# Side-chain substitutions in a minibinder against a clostridial PRD domain-containing protein

The target was a PRD domain-containing protein from Clostridia.

Target sequence: MDSEILERLEILHTSGQISEQDKDRTIKAINYLENKLKIKVEKEMGGMFATHLAKALSRIACNEAIEESSEEAEVAVREHPEILREAEILFEDTLGIKDVPKGEINFIAMYMNLLLNS

Starting binder sequence: SYEELKKLEEEQKKLIEEFAELYAEFMATPPGSPKQEEIGKQIRKVLVMLFIVTQKIVKVKKELSQ

Here is the predicted structure of the unmutated complex.
Amino acid sequence: MDSEILERLEILHTSGQISEQDKDRTIKAINYLENKLKIKVEKEMGGMFATHLAKALSRIACNEAIEESSEEAEVAVREHPEILREAEILFEDTLGIKDVPKGEINFIAMYMNLLLNS
Amino acid sequence: SYEELKKLEEEQKKLIEEFAELYAEFMATPPGSPKQEEIGKQIRKVLVMLFIVTQKIVKVKKELSQ
Repeated sequence: MDSEILERLEILHTSGQISEQDKDRTIKAINYLENKLKIKVEKEMGGMFATHLAKALSRIACNEAIEESSEEAEVAVREHPEILREAEILFEDTLGIKDVPKGEINFIAMYMNLLLNS
Repeated sequence: SYEELKKLEEEQKKLIEEFAELYAEFMATPPGSPKQEEIGKQIRKVLVMLFIVTQKIVKVKKELSQ
């Protein structure tokens, strides 16, 4: 894992924006993406992904998950079911988090796609 | 066409720049504030547009590589 990504996650944790569990889950997710899916989480886009994933996990843990996805986002992601499925697997299988709302899943799927295609 | 690809790549570059600027503003805004929530909404809109443009680029590149 990129050391700058780890440093960003530590700053989020020490500033009180995410919990230790949120940080550990984000690290686990990034390791999964890099090792299993060969998605590189690095550079500025990787840092933004790590930050938004960590904050999404914080929202979910606090019962503040973004529940709804815009119609535009739903249509766009539906045309690419492979990346949507990988985002579902990430939350449910890798992180053990069930019933994650579309608002969180769709945005993580779109982020993953940008990392894969950038 | 190569001209279509160039236009899409210019649009993608502008969206990536806007995304990075919104991200920086988001991180500089107090967590939980109404301003940060509004910036978060803008980031999500730009992400949708960036996703769409990126997929168009992938499609056009595939067509040109025949």

All structures and outcomes described here were computed from a structural model, so they are plausible predictions that no measurement has checked.

## The aromatic residues of the binder's helices

With Y23L+I52L, predicted binding was weaker than for the starting design, which served as the baseline. Y23, on the binder's first helix, had hydrogen-bonded to target R8 and T51 and lain against M48, T51 and H52, while I52 on the second helix had touched target A76. The mutant could not be placed reliably. Leucine lacks tyrosine's ring and hydroxyl, which makes Y23L the likelier cause, although the substitutions were not separated.

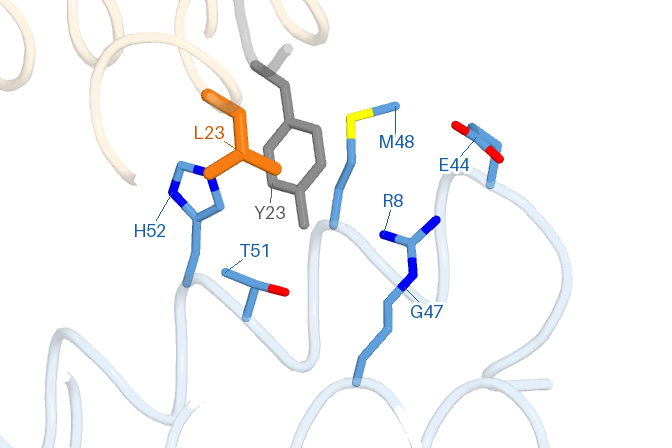
Y23L near target R8, M48, T51 and H52, with the old side chain in gray, the new one in orange and target residues in blue. The close-ups each come from a single predicted structure, whose polar contacts are dashed; the description keeps to bonds found in a majority of the models.

Predicted affinity fell sharply with V48Y+F51W. On the binder's second helix, V48 had rested against target E72, A73 and M110, and F51 had sat among target A76, V77, H80, M110 and N113. No dependable bound arrangement emerged. Both replacements are larger, so crowding at either site is a reasonable guess.

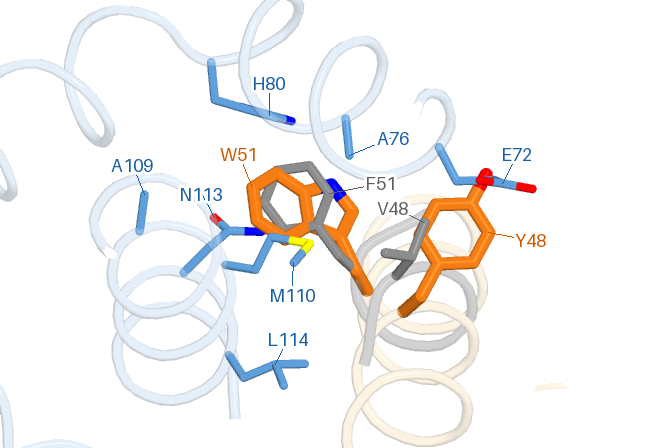
V48Y+F51W with target E72, A76, H80, M110 and N113.

F51M on its own made predicted binding much weaker, and left the binder's position uncertain. Methionine is hydrophobic but slender and flexible. The pocket formed by target A76, V77, H80, M110 and N113 therefore seemed to need the flat, rigid shape of phenylalanine as well as its nonpolar character.

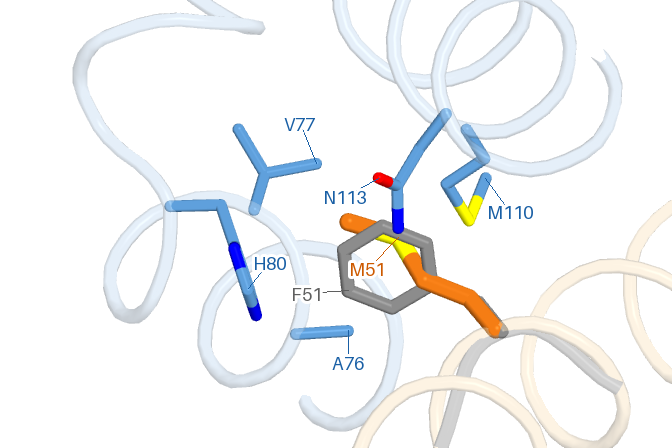
F51M among target A76, V77, H80, M110 and N113.

L47M+F51L lowered predicted affinity. Binder L47, a helical turn from F51, had nestled against target F107, M110, Y111 and L114. Both substitutions kept this face hydrophobic while reshaping it, which suggests a poorer fit. Without a trustworthy model of the complex, it was unclear why the pair cost less than F51M alone.

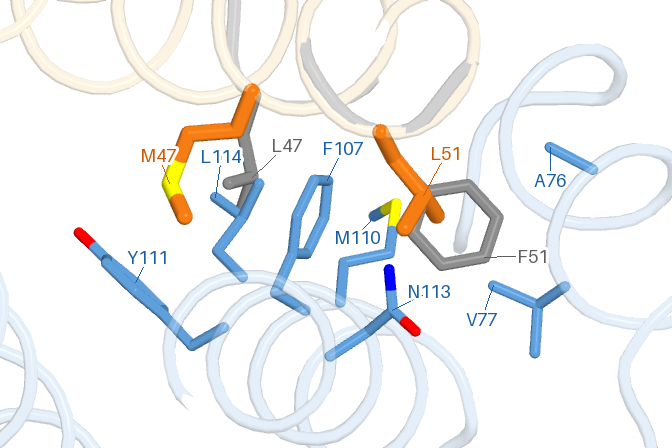
L47M+F51L overlaid on the baseline's pose, with target A76, V77, F107, M110, Y111 and L114.

F19L strengthened predicted binding and became the new baseline. On the binder's first helix, F19 had contacted target M45, M48 and Y111, whereas leucine kept only M48. Meanwhile, binder F51 gained a contact with target I83. The smaller hydrophobic side chain may have let the helices settle more comfortably against the target, even though it touched less itself.

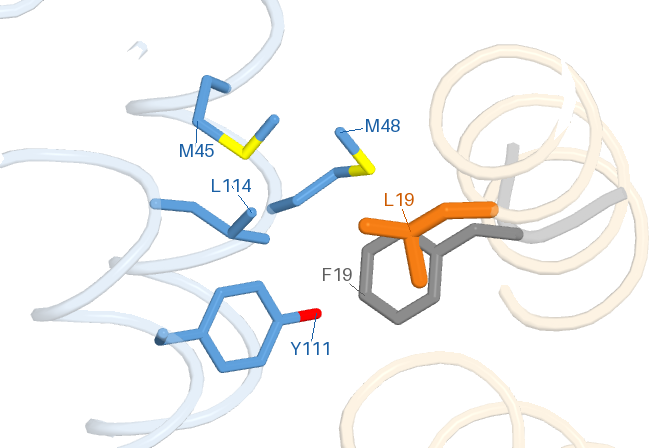
F19L beside target M45, M48, Y111 and L114.

## Along the second helix

Predicted affinity rose with R44K+T54V, and both substitutions joined F19L in the baseline. Binder R44 had touched target I66 and F107, and lysine retained only F107. Binder T54 had touched target N117, and valine reached N113 as well. The backbone of binder F51 also gained a hydrogen bond to target N113, and binder F26 met target H52. Trading threonine's hydroxyl for a methyl plausibly improved packing, but the gain cannot be assigned to either substitution alone.

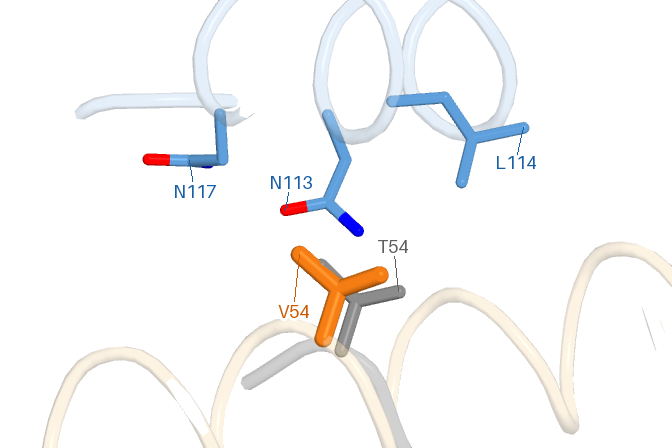
T54V next to target N113, L114 and N117.

V48G caused a large fall in predicted affinity. The binder's valine had covered target E72 and A73, and the glycine mutant had no clear placement. Glycine offers no side chain for packing and also tends to destabilize helices, so either effect could have contributed.

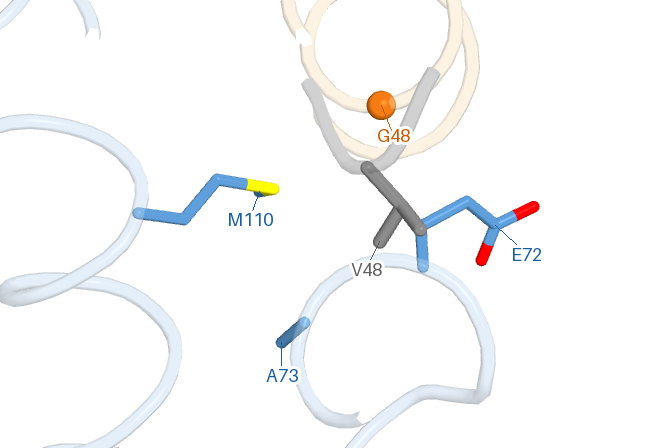
V48G opposite target E72, A73 and M110.

For A20K+Q55L, predicted binding was weaker. Binder A20, on the first helix, had only grazed target M48, while lysine lay against E44 and M48. At binder position 55, leucine still touched target H80 but could not make glutamine's hydrogen bonds to H80 and N113. Binder Y23 also exchanged its hydrogen bonds to target R8, T51 and the G47 backbone for ones to H52 and Y111, and binder M27 picked up target L12. The lost polar contacts may have outweighed the added packing.

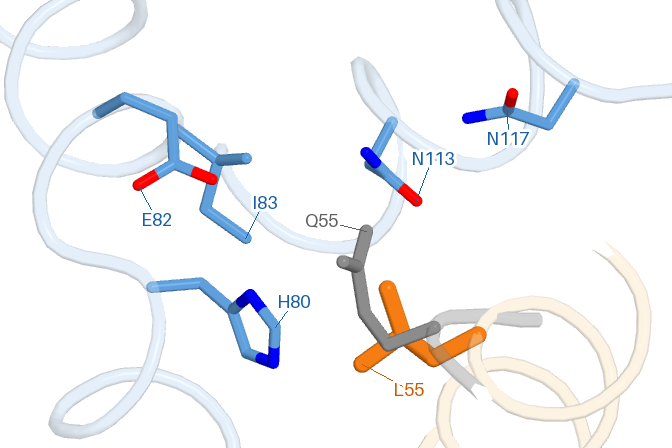
Q55L with target H80, I83, N113 and N117.

I52M+Q55T greatly weakened predicted binding. Binder I52 had no persistent target contact in this baseline, whereas Q55 had hydrogen-bonded to target H80 and N113. Suspicion thus falls on threonine, which is shorter than glutamine and less at home in a helix. The complex was too uncertain to confirm that or to clear the methionine.

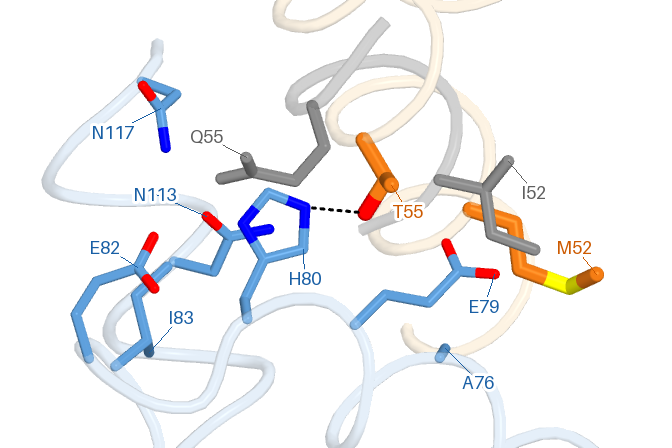
I52M+Q55T near target A76, E79, H80 and N113.

Predicted affinity fell steeply for F51T+V58T, which gave no convincing complex. Binder F51 had filled the space among target A76, V77, H80, I83, M110 and N113, and binder V58 had leaned on target N117. A small, polar threonine would probably leave much of the phenylalanine's pocket empty, though V58T may have added to the loss.

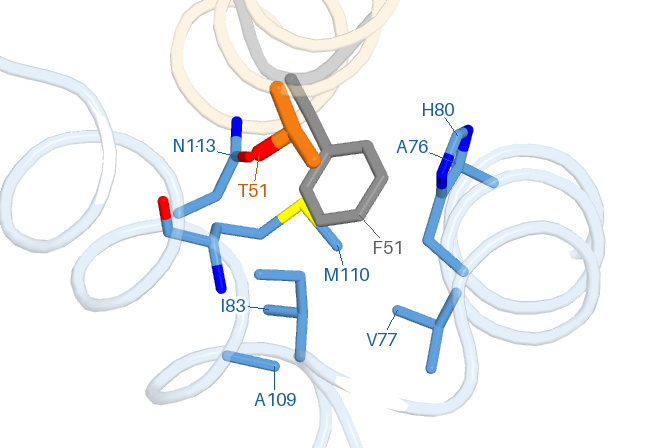
F51T superimposed on the baseline's pose, with target A76, V77, H80, I83, M110 and N113.

The L47M+V54A mutant was predicted to bind much more weakly. Binder L47 had fitted against target F107, M110 and Y111, and V54 against target N113 and N117, but the new contacts could not be established. Methionine changes the shape at one site and alanine removes bulk at the other. L47M had now appeared in two weaker mutants, each with a partner substitution that could explain the result.

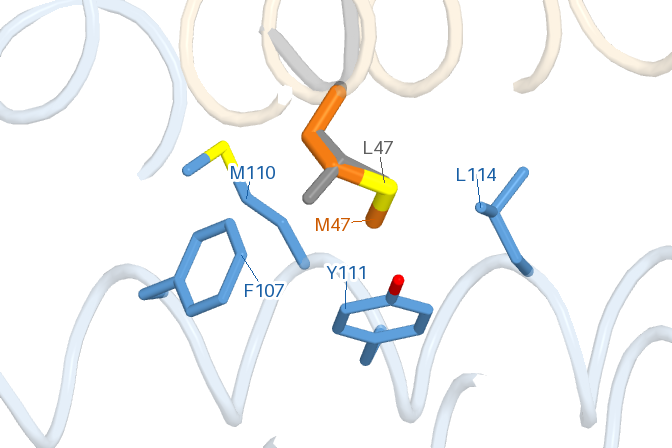
L47M against target F107, M110, Y111 and L114.

With F51M+V54L, predicted binding was far weaker, and the model did not settle on a reliable arrangement. Removing the binder's ring from the pocket by target M110 and N113 had already been very costly in F51M alone. This mutant therefore said little about whether leucine could replace binder V54 beside target N113 and N117.

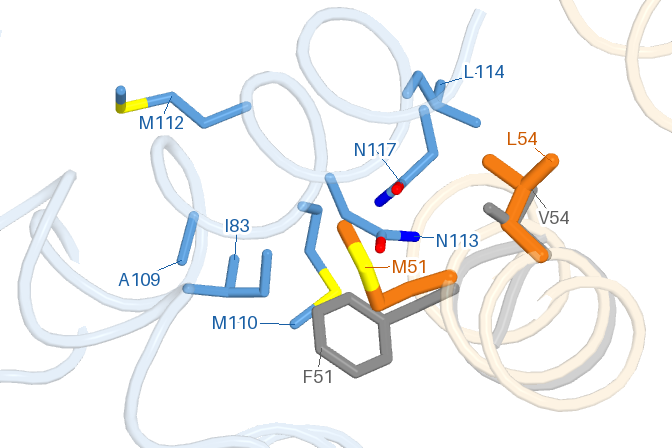
F51M+V54L overlaid on the baseline's pose, with target I83, M110, N113, L114 and N117.

K44L+Q55N raised predicted affinity, and both were carried into the baseline. Leucine at binder position 44 kept the contact with target F107, offering that ring a wholly nonpolar neighbor. Asparagine at position 55 preserved the hydrogen bonds to target H80 and N113 with a shorter, less flexible amide side chain. Either could have helped. On the first helix, binder M27 gained target I11, while Y23 gave up its hydrogen bonds to target R8, T51 and the G47 backbone to lie against Y111 and hydrogen-bond to it.

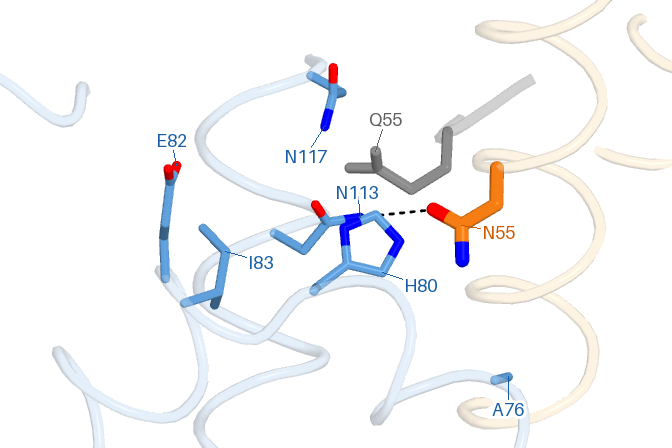
Q55N beside target A76, H80, N113 and N117.

After L50E, predicted affinity fell a long way. Binder L50 had made a leucine-to-leucine contact with target L114, and the mutant could not be positioned with any certainty. The likely problem was the cost of stripping water from a carboxylate to set it against a nonpolar side chain.

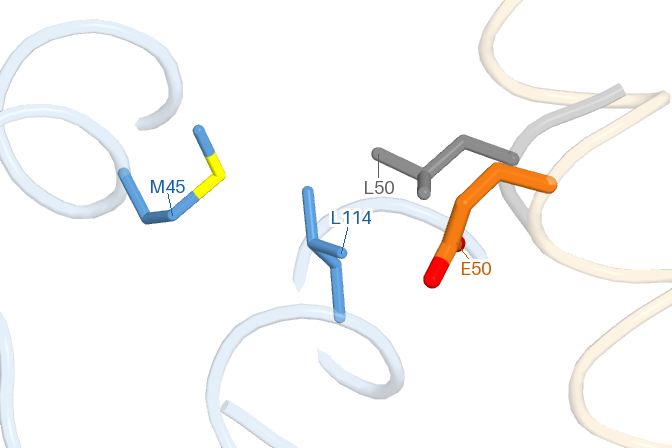
L50E with target M45 and L114.

Q36E+F51E left predicted binding much weaker. Early in the second helix, binder position 36 traded a hydrogen bond to target Q17 for a salt bridge with target K55. Binder E51 still touched target A76, H80 and M110 and formed hydrogen bonds to H80 and N113, but lost V77. Binder N55 also let go of target H80, and binder M27 of target I11. Putting a charge in the phenylalanine's pocket probably cost more than the new polar contacts returned.

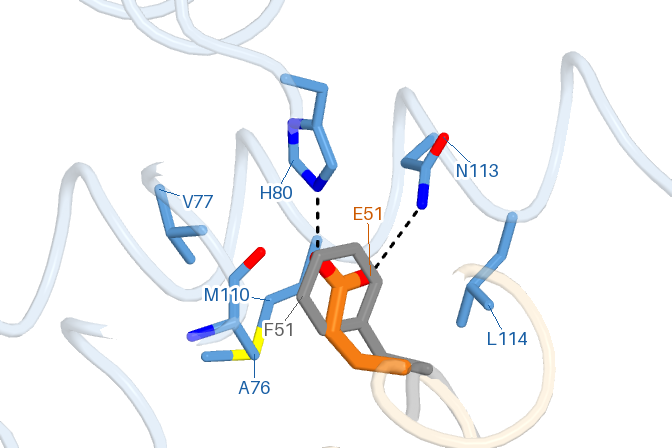
F51E among target A76, V77, H80, M110 and N113.

A large fall in predicted affinity followed L50I+N55S, whose bound structure remained unresolved. Isoleucine branches closer to the backbone than leucine and may have met target L114 less well. Serine may have been too short to reproduce binder N55's hydrogen bonds to target H80 and N113. Their separate contributions were unknown.

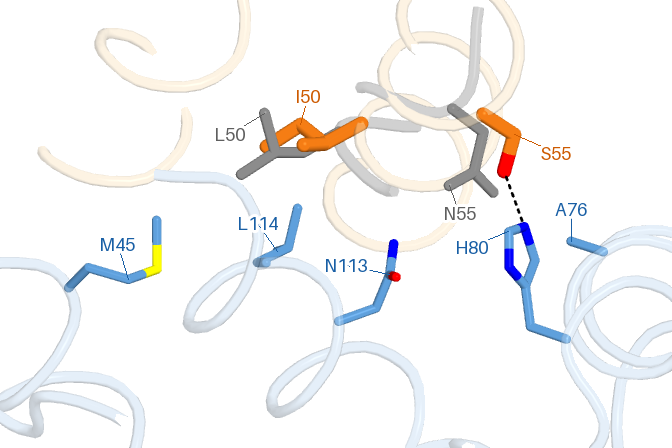
L50I+N55S near target M45, H80, N113 and L114.

## The interface rim and the patch around target M45 and M48

Predicted binding was stronger with K14R+I16T, and this mutant became the baseline. On the binder's first helix, neither lysine nor arginine at position 14 held a lasting target contact, and threonine at 16 only brushed target M45, as isoleucine had. The contacts did not explain the gain.

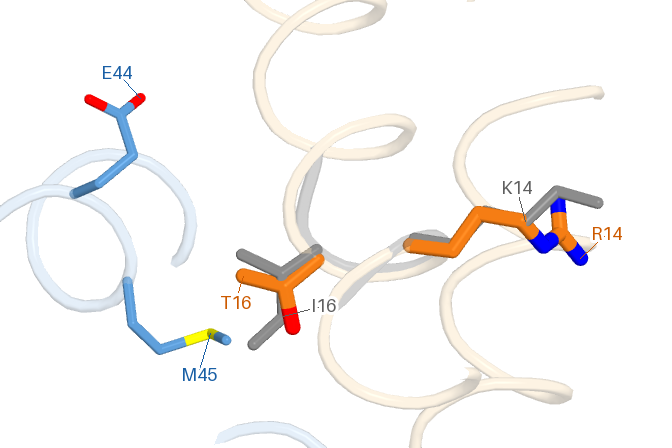
K14R+I16T with target E44 and M45.

M49K left predicted affinity essentially unchanged and was not kept. Neither side chain at this position on the binder's second helix engaged the target consistently. That probably explains why a charge was tolerated here, right beside the contact residues V48 and L50.

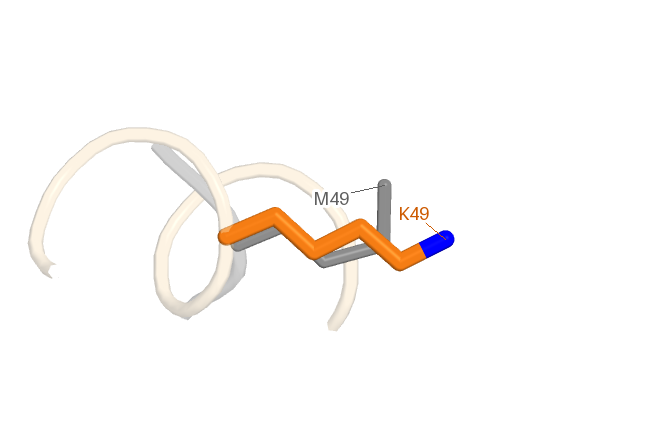
M49K, with no target residue near enough to be drawn.

With L19E, predicted affinity fell sharply. The binder's glutamate still touched target M48, and binder V48 gained target E72. However, binder Y23 lost its packing against target M48 and Y111, along with its hydrogen bond to Y111. A charge on this hydrophobic patch seemed to disturb the neighboring tyrosine, suggesting that position 19 benefited from being smaller than phenylalanine only while it stayed nonpolar.

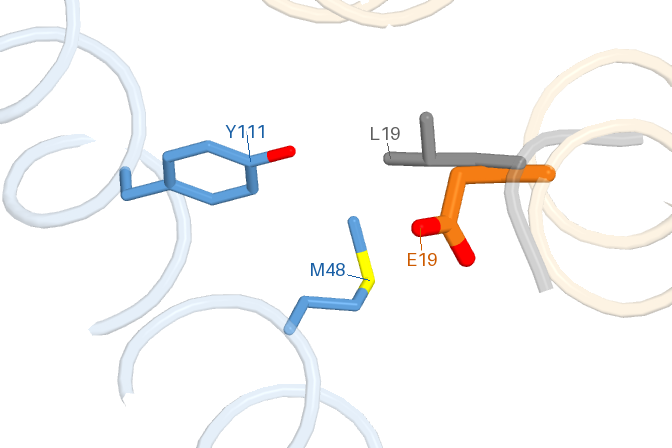
L19E beside target M48 and Y111.

## The interface as a whole

The best design overall carried K14R+I16T+F19L+R44L+T54V+Q55N, with position 44 having passed through lysine. Its predicted binding was much stronger than that of the starting design, and its interface was modelled with confidence.

Final binder sequence: SYEELKKLEEEQKRLTEELAELYAEFMATPPGSPKQEEIGKQILKVLVMLFIVVNKIVKVKKELSQ

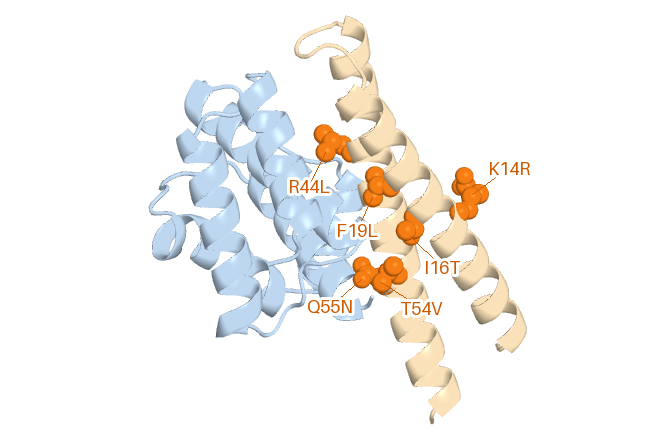
The final complex, with the target in pale blue, the binder in pale orange and side chains that differ from the start as orange spheres.

The predictions favor a hydrophobic stripe along the binder's second helix, centered on phenylalanine at 51 in the pocket of target A76, V77, H80, M110 and N113. Every mutant that replaced this ring had weaker predicted binding, although only methionine was tested alone. Around it, single substitutions support keeping valine at 48 against target A73 and M110, and leucine at 50 against target L114. On the less direct evidence of paired substitutions, the predictions also favor leucines at 44 and 47 by target F107, valine at 54 by target L114 and N117, and an amide at 55, asparagine in the best design, to hydrogen-bond with target H80 and N113.

On the binder's first helix, they favor leucine at 19 against target M48 and probably tyrosine at 23, which can both pack and hydrogen-bond. Binder F26 and M27 also contacted the target but were never varied, and the benefit of K14R+I16T had no evident source at the interface.

The changes to avoid, by these predictions, are negative charges at binder positions 19, 50 and probably 51, glycine at 48, a different shape at 51, and probably loss of the amide at 55. Extra hydrogen bonds or a salt bridge should not be expected to make up for a poorly filled hydrophobic pocket.